# Substitutions in a nanobody against a Leptospira oxidoreductase

The target is the oxidoreductase, FAD-binding domain protein, from Leptospira.

Target sequence: MTKFSKRAEIKNICKKNGSVIITFVSKNGPLNFLGGQYIILNSGLKTKDGKEIKRAYSIFSSDAQQEEFQICIQPVKGGIISNHIPNLAIGSELEFSGPWGKFFENPNWPKKGKFF

Starting nanobody, numbered sequentially along the chain: EVQLQASGGGLVQAGGSLRLSCAASGRTFSLYDMAWFRQAPGKEREFVTAISGSGGNTSYTDSVKGRFTISRDNAKNTVYLEMNSLKPEDTAVYYCATALDGNLVGVHHEEVYDYWGQGTQVTVSS

Folding the sequences together gives this model.
């Protein structure tokens, strides 16, 4: 167990227009993200040589809600993560890190804000 | 399962140009977002640029915007990095990297990339 990893519990999985929207509850309190930021999710899977498979997802939900957050996964034929996470049970816990990405000006924080 | 081979590095004077290539084998190339990273002597490897599987989205680190252009030819399973107006601070080993079903455009963290090519040396003399 890494002492800096955060944990999230799957609250809901919803298919929408060919995408999968997953709602997580943060287990470590409010995430404190800003619009345009992303998280890195540990899938729970490993490569053949034992490397943990991690993926970055933009936070899909509004930053007005900090106890929960959503990601959007586009399933890809032959994809490992995009076909694994959507099939997990409600209540499953995953490790993640974040928020990552640069701060943006408020309001209507553009995803294309300044990056340094 | 995916093998990447970077090539095209060399020695060039400041203001010059180079074209790097990253050839991929193994899996369907158009499903992979691709990225270039670089590592200068004594420094950590840093993100340079990425391109989506379709070629429709790109991102660049600020220090290379306007000078570097990433592109891909999915028929040849190859990603290119056109480097213009090269500066001595661009001197580095350049690596290409990818992951299947990852959204890599704009993501600078090495840990989300599963497959890495060998590097190709770019040296820019003043």
């Amino acid at each position: 167990m890494t002492k800096f990893s955060k944990r999230a519990e799957i609250k809901n999985i919803c298919k929408k227009n060919g995408s999968v929207i997953i709602t997580f509850v943060s287990k470590n309190g409010p995430l404190n993200f800003l619009g345009g930021q992303y998280i890195i999710l540990n899938s729970g899977l490993k490569t053949k040589d034992g490397k943990e498979i991690k993926r970055a997802y933009s936070i899909f939900s509004s930053d007005a809600q900090q106890e929960e957050f959503q990601i959007c996964i586009q399933p890809v034929k032959g994809g490992i993560i995009s076909n694994h996470i959507p099939n997990l049970a409600i209540g499953s816990e995953l490790e993640f890190s974040g928020p990552w990405g640069k701060f943006f000006e408020n309001p209507n924080w553009p995803k294309k804000g300044k990056f340094f | 399962e995916v093998q990447l081979q970077a090539s095209g590095g060399g020695l060039v004077q400041a203001g010059g140009s180079l074209r790097l290539s990253c050839a991929a084998s193994g899996r369907t190339f158009s499903l992979y977002d691709m990225a270039w990273f670089r590592q200068a002597p004594g420094k950590e490897r840093e993100f340079v640029t990425a391109i989506s599987g379709s070629g429709g989205n790109t991102s660049y680190t600020d220090s290379v915007k306007g000078r570097f252009t990433i592109s891909r030819d999915n028929a040849k399973n190859t990603v290119y990095l056109e480097m213009n107006s090269l500066k001595p601070e661009d001197t580095a080993v350049y690596y290409c990297a990818t992951a299947l079903d990852g959204n890599l455009v704009g993501v600078h963290h090495e840990e989300v990339y599963d497959y890495w090519g060998q590097g190709t040396q770019v040296t820019v003399s003043s």

Every structure and binding outcome here comes from computation, and nothing has been measured.

## V112D

Predicted affinity for the target falls sharply after V112D. In the starting design, our first template, Val112 of CDR3 rests against target Ile40, Lys54 and Arg55. With aspartate there, the nanobody cannot be placed reliably. Despite the basic neighbors, this spot probably presents a greasy surface of isoleucine and side-chain methylenes, where burying a carboxylate is costly. The template keeps valine.

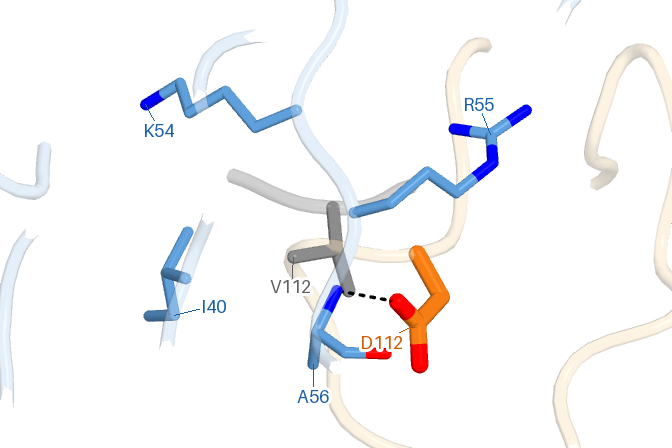
V112D with target Ile40, Lys54, Arg55 and Ala56, showing the old side chain in gray, the new one in orange and target residues in blue. Dashes in these pictures mark polar contacts in a single prediction; the text follows the consensus of the predictions, so the two can differ.

## R27Y

With R27Y, the modelled interaction is undermined. Arg27, in CDR1, donates a hydrogen bond to the backbone of target Gly78, and the tyrosine variant has no dependable binding geometry. A rigid ring may be unable to reach that loop as the long, flexible arginine does. Arg27 stays.

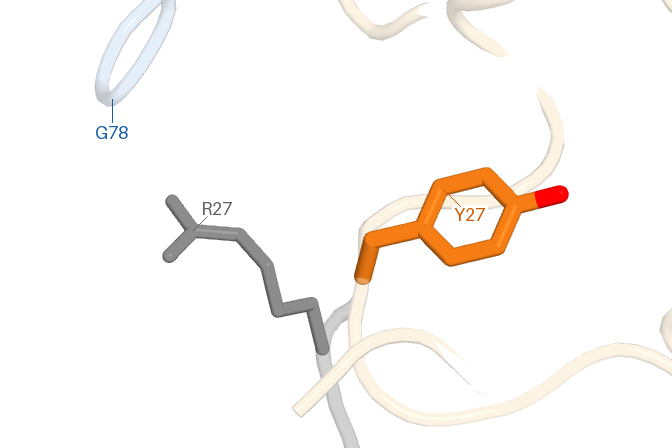
R27Y shown with target Gly78.

## H109E

The H109E variant is predicted to bind about as tightly as the template. His109 in CDR3 hydrogen-bonds to target Tyr38 and lies against that residue, Ile40 and the target's Trp100. Glutamate preserves the hydrogen bond and the contacts with Ile40 and Trp100, so the imidazole seems dispensable. Binder Arg27, Leu100 and Glu111 let go of target Gly78, Gly79 and Lys51, respectively, at no evident net cost. The substitution is not carried forward.

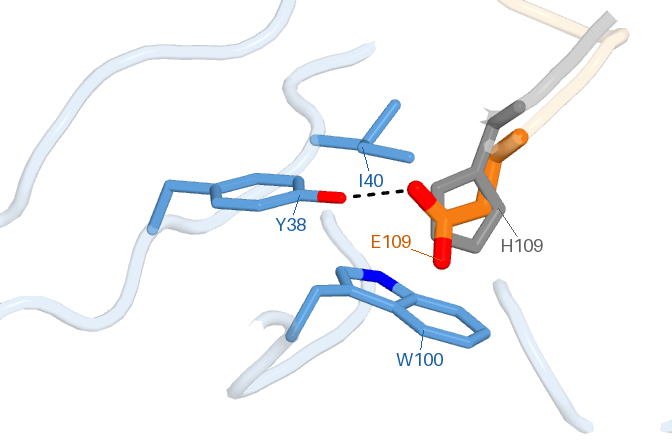
H109E with target Tyr38, Ile40 and Trp100.

## G102E

Computed affinity is reduced after G102E. Gly102 in CDR3 only grazes target Arg55, and although an acid might seem a natural partner, the glutamate finds no lasting contact. The nanobody shifts, breaking the salt bridge from its Asp101 to Arg55 and drawing Arg27 and Leu100 off target Gly78 and Gly79. The loop may need glycine's small size or backbone freedom, and the template retains it.

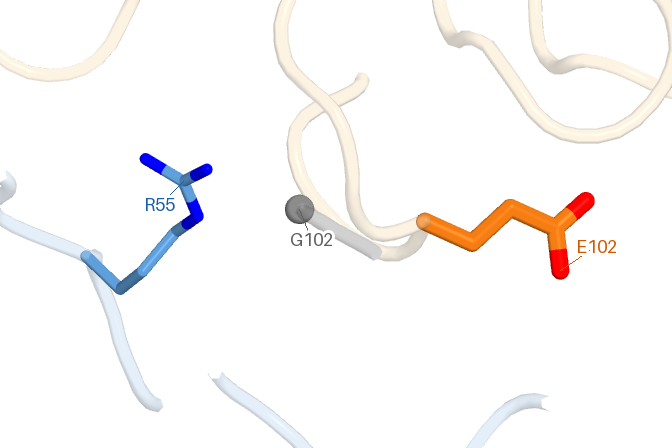
G102E shown with target Arg55.

## H108V

H108V leaves the predicted interaction essentially undisturbed. Whether histidine or valine, this CDR3 residue merely brushes target Tyr38, which probably explains why a polar ring and a branched hydrocarbon serve equally well. Binder Leu100 loses its contact with target Gly79 without apparent penalty. The template is unchanged.

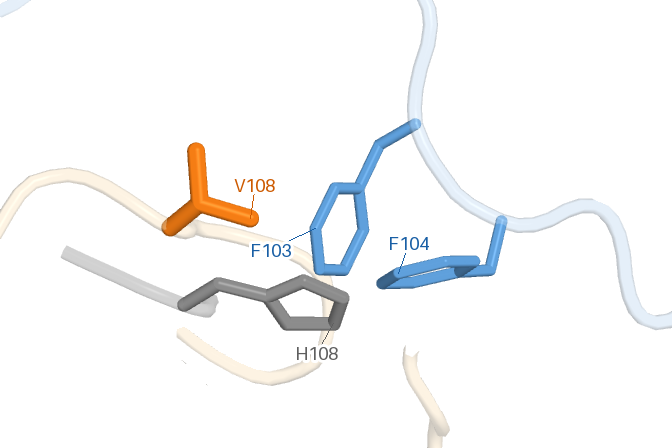
H108V with target Phe103 and Phe104.

## G102N+E111V

The next variant, G102N+E111V, is expected to bind more loosely than the template. Both positions are in CDR3. Asn102 now leans on target Arg55, while Val111 meets Ile40 in place of Glu111's packing against Lys54 and backbone hydrogen bond to Lys51. The nanobody moves, losing the salt bridge from its Asp114 to Lys51 and the bond from its Arg27 to Gly78. The new packing apparently fails to repay the lost polar contacts, though neither substitution can be blamed alone. Neither is kept.

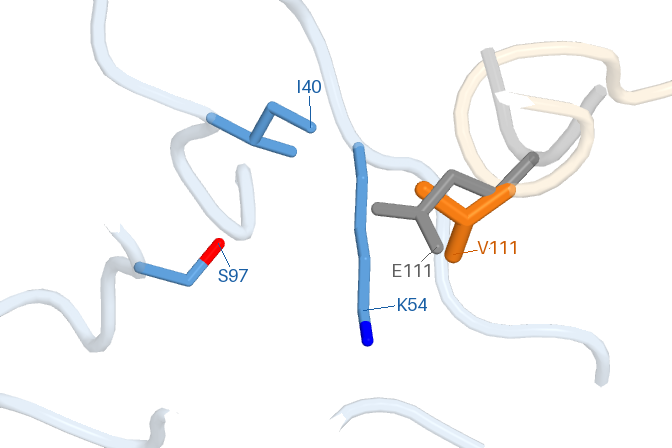
The E111V substitution with target Ile40, Lys54 and Ser97.

## V112F

After V112F, predicted affinity is reduced. Valine's fit against target Ile40, Lys54 and Arg55 gives way to a complex too uncertain to interpret. Phenylalanine is less damaging in the models than aspartate, consistent with a nonpolar site, but its ring may be too bulky when the rest of CDR3 is unchanged. Val112 remains.

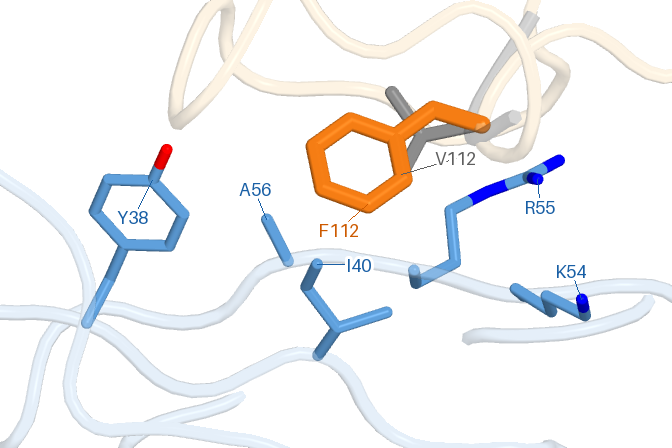
V112F with target Tyr38, Ile40, Lys54, Arg55 and Ala56.

## V112F+D114Y

With V112F+D114Y, the modelled interaction is about as strong as the template's. Phe112 takes over valine's partners and adds target Ala56. Tyr114, also in CDR3, trades the aspartate's salt bridges to target Lys51 and Arg55 for packing against Thr47 and Ile53 and a hydrogen bond to the Lys54 backbone.

The nanobody resettles, bringing its Leu31, Leu100 and Val105 against target Lys77, Ile53 and Ala56, respectively, while Arg27 and Leu100 give up their former contacts. Since V112F alone is unfavorable, D114Y appears to compensate, perhaps by allowing an orientation with room for the ring. The pair is not adopted.

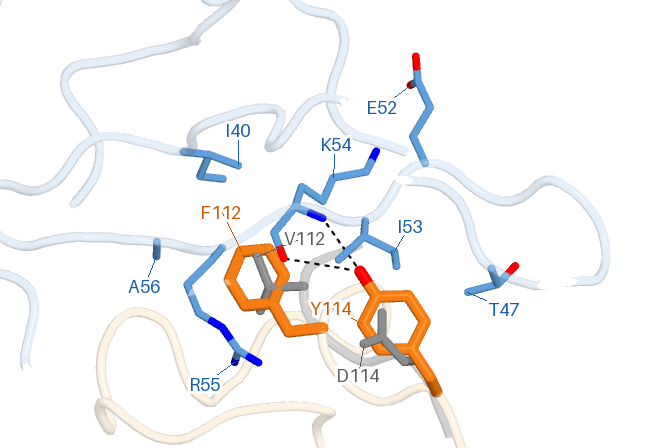
V112F+D114Y with target Ile40, Thr47 and the stretch from Glu52 to Ala56.

## D101Y+Y113F

D101Y+Y113F gives a looser predicted binder than the template. In the template's CDR3, Asp101 pairs with target Arg55 and hydrogen-bonds to the backbone of Ile80, Ile81 and Ser82 and to the Ser82 side chain, much as a carboxylate caps the start of a helix. Binder Tyr113 bonds through its backbone to target Lys51. The variant yields no trustworthy arrangement. Loss of the cap is the likelier cause, but the substitutions are not separated here, and both are dropped.

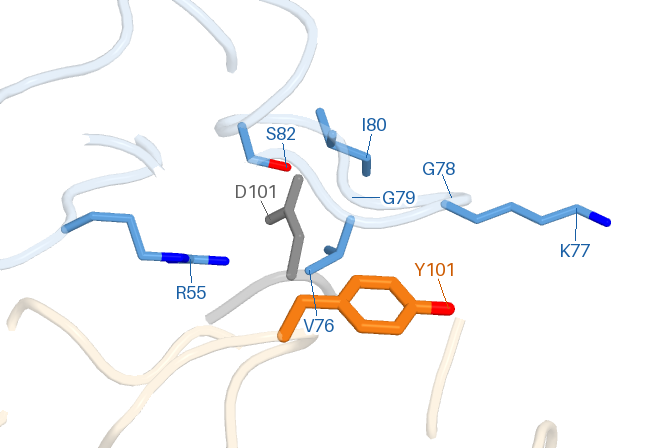
The D101Y substitution with target Arg55, Val76 through Ile80, and Ser82.

## D114Y

Computed affinity is roughly unchanged after D114Y alone. The salt bridges to target Lys51 and Arg55 disappear, and Tyr114 instead lies against Thr47 and bonds to Lys51 through its own backbone. As the nanobody shifts, its Asp101 replaces Leu100 in making a backbone hydrogen bond to Arg55, and its Val105 reaches target Tyr38 and Ala56. Contacts with target Gly78 and Gly79 are lost. Gains and losses seem to cancel, and the template keeps Asp114.

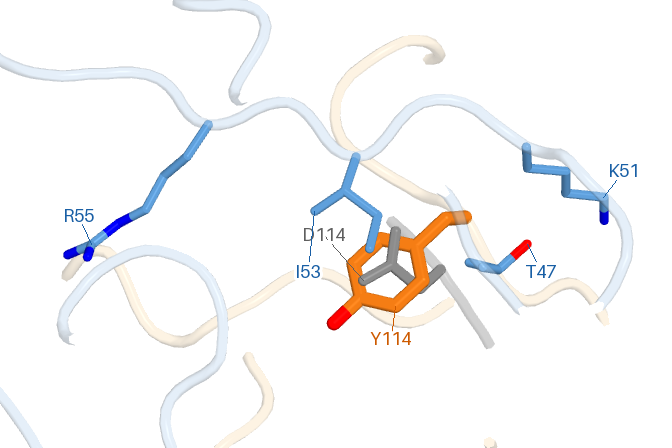
D114Y with target Thr47, Lys51, Ile53 and Arg55.

## N103Y+E111G

Due to N103Y+E111G, the predicted interaction is badly undermined. In the template's CDR3, Asn103 lightly touches target Ala56, and Glu111 engages Lys51 and Lys54. The variant cannot be positioned with any certainty. Tyrosine could crowd the target strand, and glycine could remove packing and slacken the loop, but their shares are unknown. Neither goes forward.

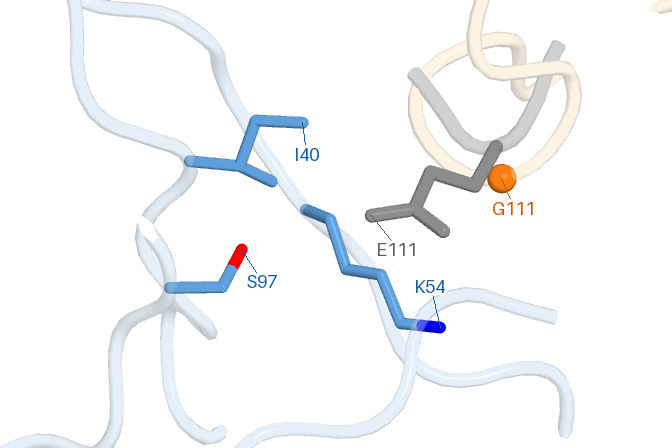
The E111G substitution with target Ile40, Lys54 and Ser97.

## D101Y+Y113A

The D101Y+Y113A variant is expected to bind far more loosely than the template. No reliable complex shows what becomes of the helix contacts at binder position 101 or the backbone bond from position 113 to target Lys51. The setback is larger than with D101Y+Y113F, which differs only in having a ring at 113. That suggests an aromatic side chain there is useful, possibly for supporting the shape of CDR3. The template stands.

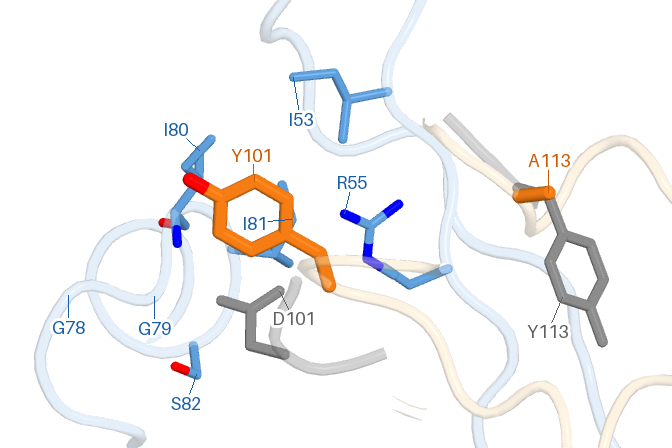
D101Y+Y113A laid onto the template's pose, with target Ile53, Arg55 and Gly78 through Ser82.

## Y113W

Predicted affinity improves after Y113W. Tryptophan makes the same backbone hydrogen bond to target Lys51 as tyrosine, but the nanobody repositions and its Tyr115 comes against target Thr47. Binder Arg27 and Leu100 leave Gly78 and Gly79, and Asp101 loses its salt bridge to Arg55. These contacts do not readily explain the gain, though the larger ring may brace CDR3 from within. This variant becomes the template.

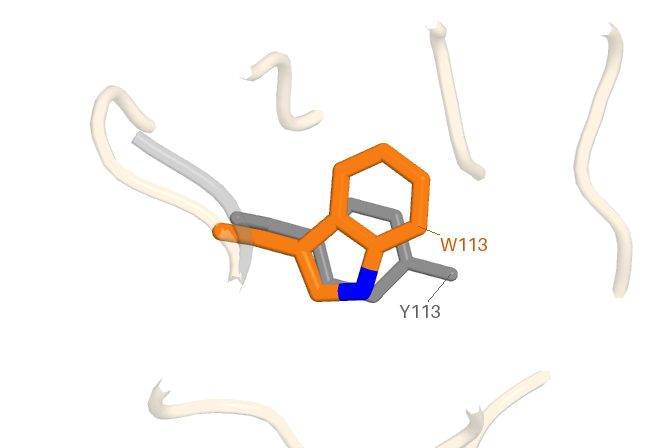
Y113W, with no target residue near enough to be drawn.

## E111D

With E111D, the modelled interaction is weakened relative to the new template. Glu111 now lies along target Ile40 and Lys54, whereas aspartate touches Met1 instead. Binder His109 also loses its hydrogen bond and packing with target Tyr38, although Asp101 gains contact with Ser82. The charge is the same, so glutamate's extra methylene probably matters for reach and packing. Glu111 is retained.

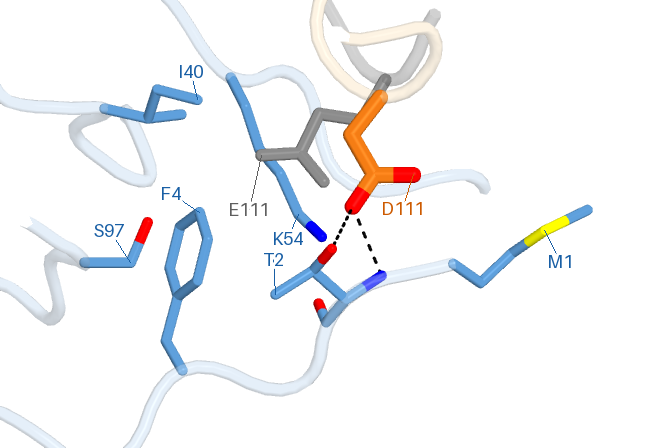
E111D with target Met1, Thr2, Phe4, Ile40, Lys54 and Ser97.

## L100F+H109S

L100F+H109S produces a much tighter predicted binder than the template. In CDR3, Phe100 keeps leucine's backbone hydrogen bond to target Arg55 and adds packing against Gly79 and Ile80, where an exposed glycine backbone and an aliphatic side chain should suit a flat ring. Ser109 gives up histidine's contacts with target Tyr38 and Trp100 and only skims Ile40.

Nearby, binder Asn103 gains a hydrogen bond to the backbone of target Ala56, and Asp101 transfers some packing from Ile81 to Ser82. The ring is a tempting explanation, but the smaller serine could also let the loop settle, so the credit belongs to the pair. Both join Trp113 in the template.

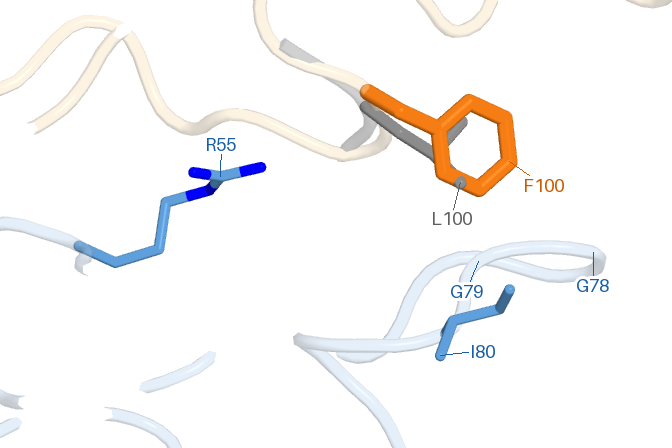
The L100F substitution with target Arg55, Gly78, Gly79 and Ile80.

## G106N

Computed affinity drops steeply after G106N. Gly106 in CDR3 makes only glancing contact with target Tyr38 and Ala56. Asparagine presses against Tyr38, while binder Val105 loses that ring and Asn103 loses its bond to the Ala56 backbone. New contacts from binder Asp101 to Ile81 and Val112 to Ala56 do not make up the difference. The added side chain seems to pry this part of the loop out of place, and glycine stays.

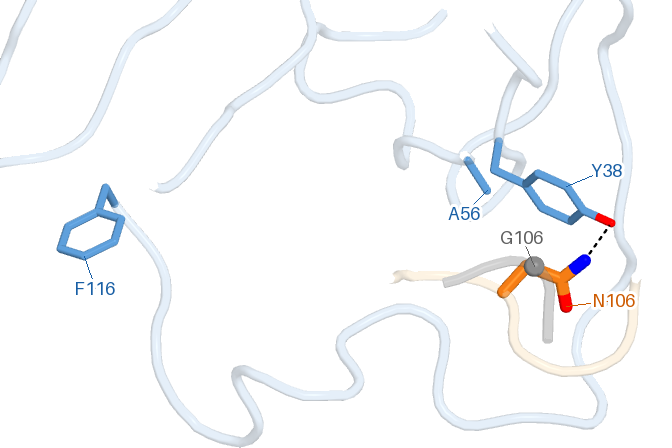
G106N with target Tyr38, Ala56 and Phe116.

## D114I

Due to D114I, the predicted interaction is severely undermined. Asp114 in this template forms a salt bridge with target Arg55, whereas isoleucine only grazes Thr47 and Lys51 through Lys54. Binder Glu111 also comes off Lys54, and Val112 loses its backbone hydrogen bond to Arg55, although Phe100 picks up target Ile81. Tyrosine at 114 is tolerated in the starting design, where it finds substitute contacts, so the likely trouble is losing the salt bridge with little in return. The substitution is discarded.

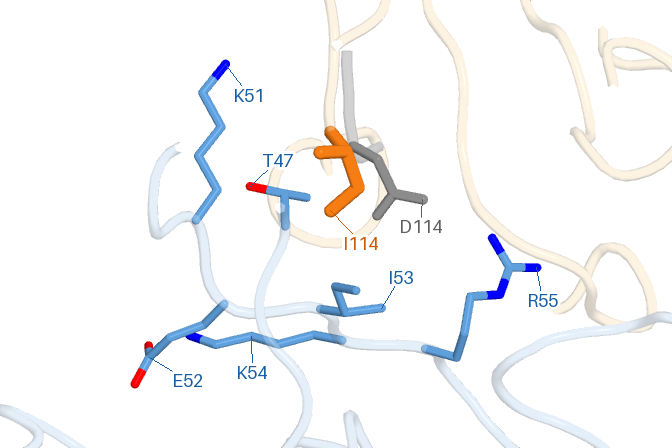
D114I with target Thr47 and Lys51 through Arg55.

## The final design: L100F+H109S+Y113W

The best design carries L100F+H109S+Y113W. It is predicted to bind far better than the starting nanobody, and its interface is modelled with confidence.

Final sequence: EVQLQASGGGLVQAGGSLRLSCAASGRTFSLYDMAWFRQAPGKEREFVTAISGSGGNTSYTDSVKGRFTISRDNAKNTVYLEMNSLKPEDTAVYYCATAFDGNLVGVHSEEVWDYWGQGTQVTVSS

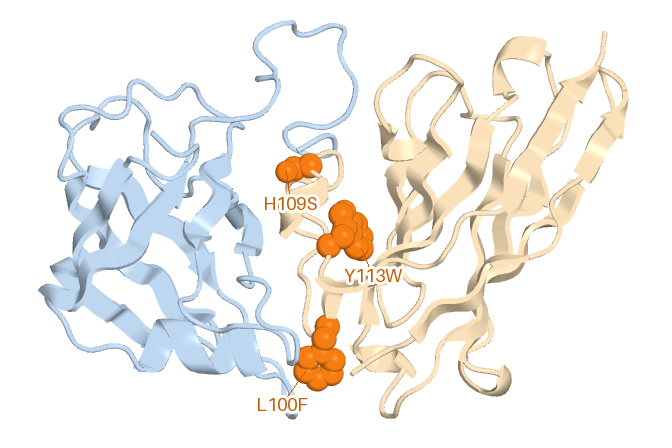
The whole final complex, with the target in pale blue, the nanobody in pale orange and the side chains that differ from the start as orange spheres.

## What this target wants from a binder

The predictions favor a binder that works mainly through CDR3, following the target strand around Lys54, Arg55 and Ala56 and reaching the short helix at Ile80 to Ser82. At the helix, they favor a small carboxylate at binder position 101, whose hydrogen bonds persist in the final design even though its salt bridge does not. An aromatic Phe100 over target Gly79 and Ile80 does well in combination with a small Ser109. In the middle of the loop, Asn103 bonds to the target backbone and Val105 covers target Tyr38, Ala56 and Tyr57, with glycine preferred at 102 and especially at 106.

Further along CDR3, the models favor glutamate's length at 111, which ends up against target Lys54 and paired with Lys3, and a compact hydrophobe at 112 against Ile40 and Arg55. They prefer a large aromatic at 113, although its hydrogen bond to the target comes from the backbone. Asp114 supplies the salt bridge to Arg55, and Tyr115 rests on target Thr47. Binder positions 108 and 109 appear more forgiving.

The predictions argue against an acid at 112, uncompensated bulk there, a shorter side chain at 111, isoleucine at 114, tyrosine at 27 and side chains on those loop glycines. Tyrosine at 101 is also suspect, though it appears only in pairs. This target surface is rich in lysine and arginine, yet no added acid improves predicted binding, so negative charge seems useful only where the loop can present it to a partner.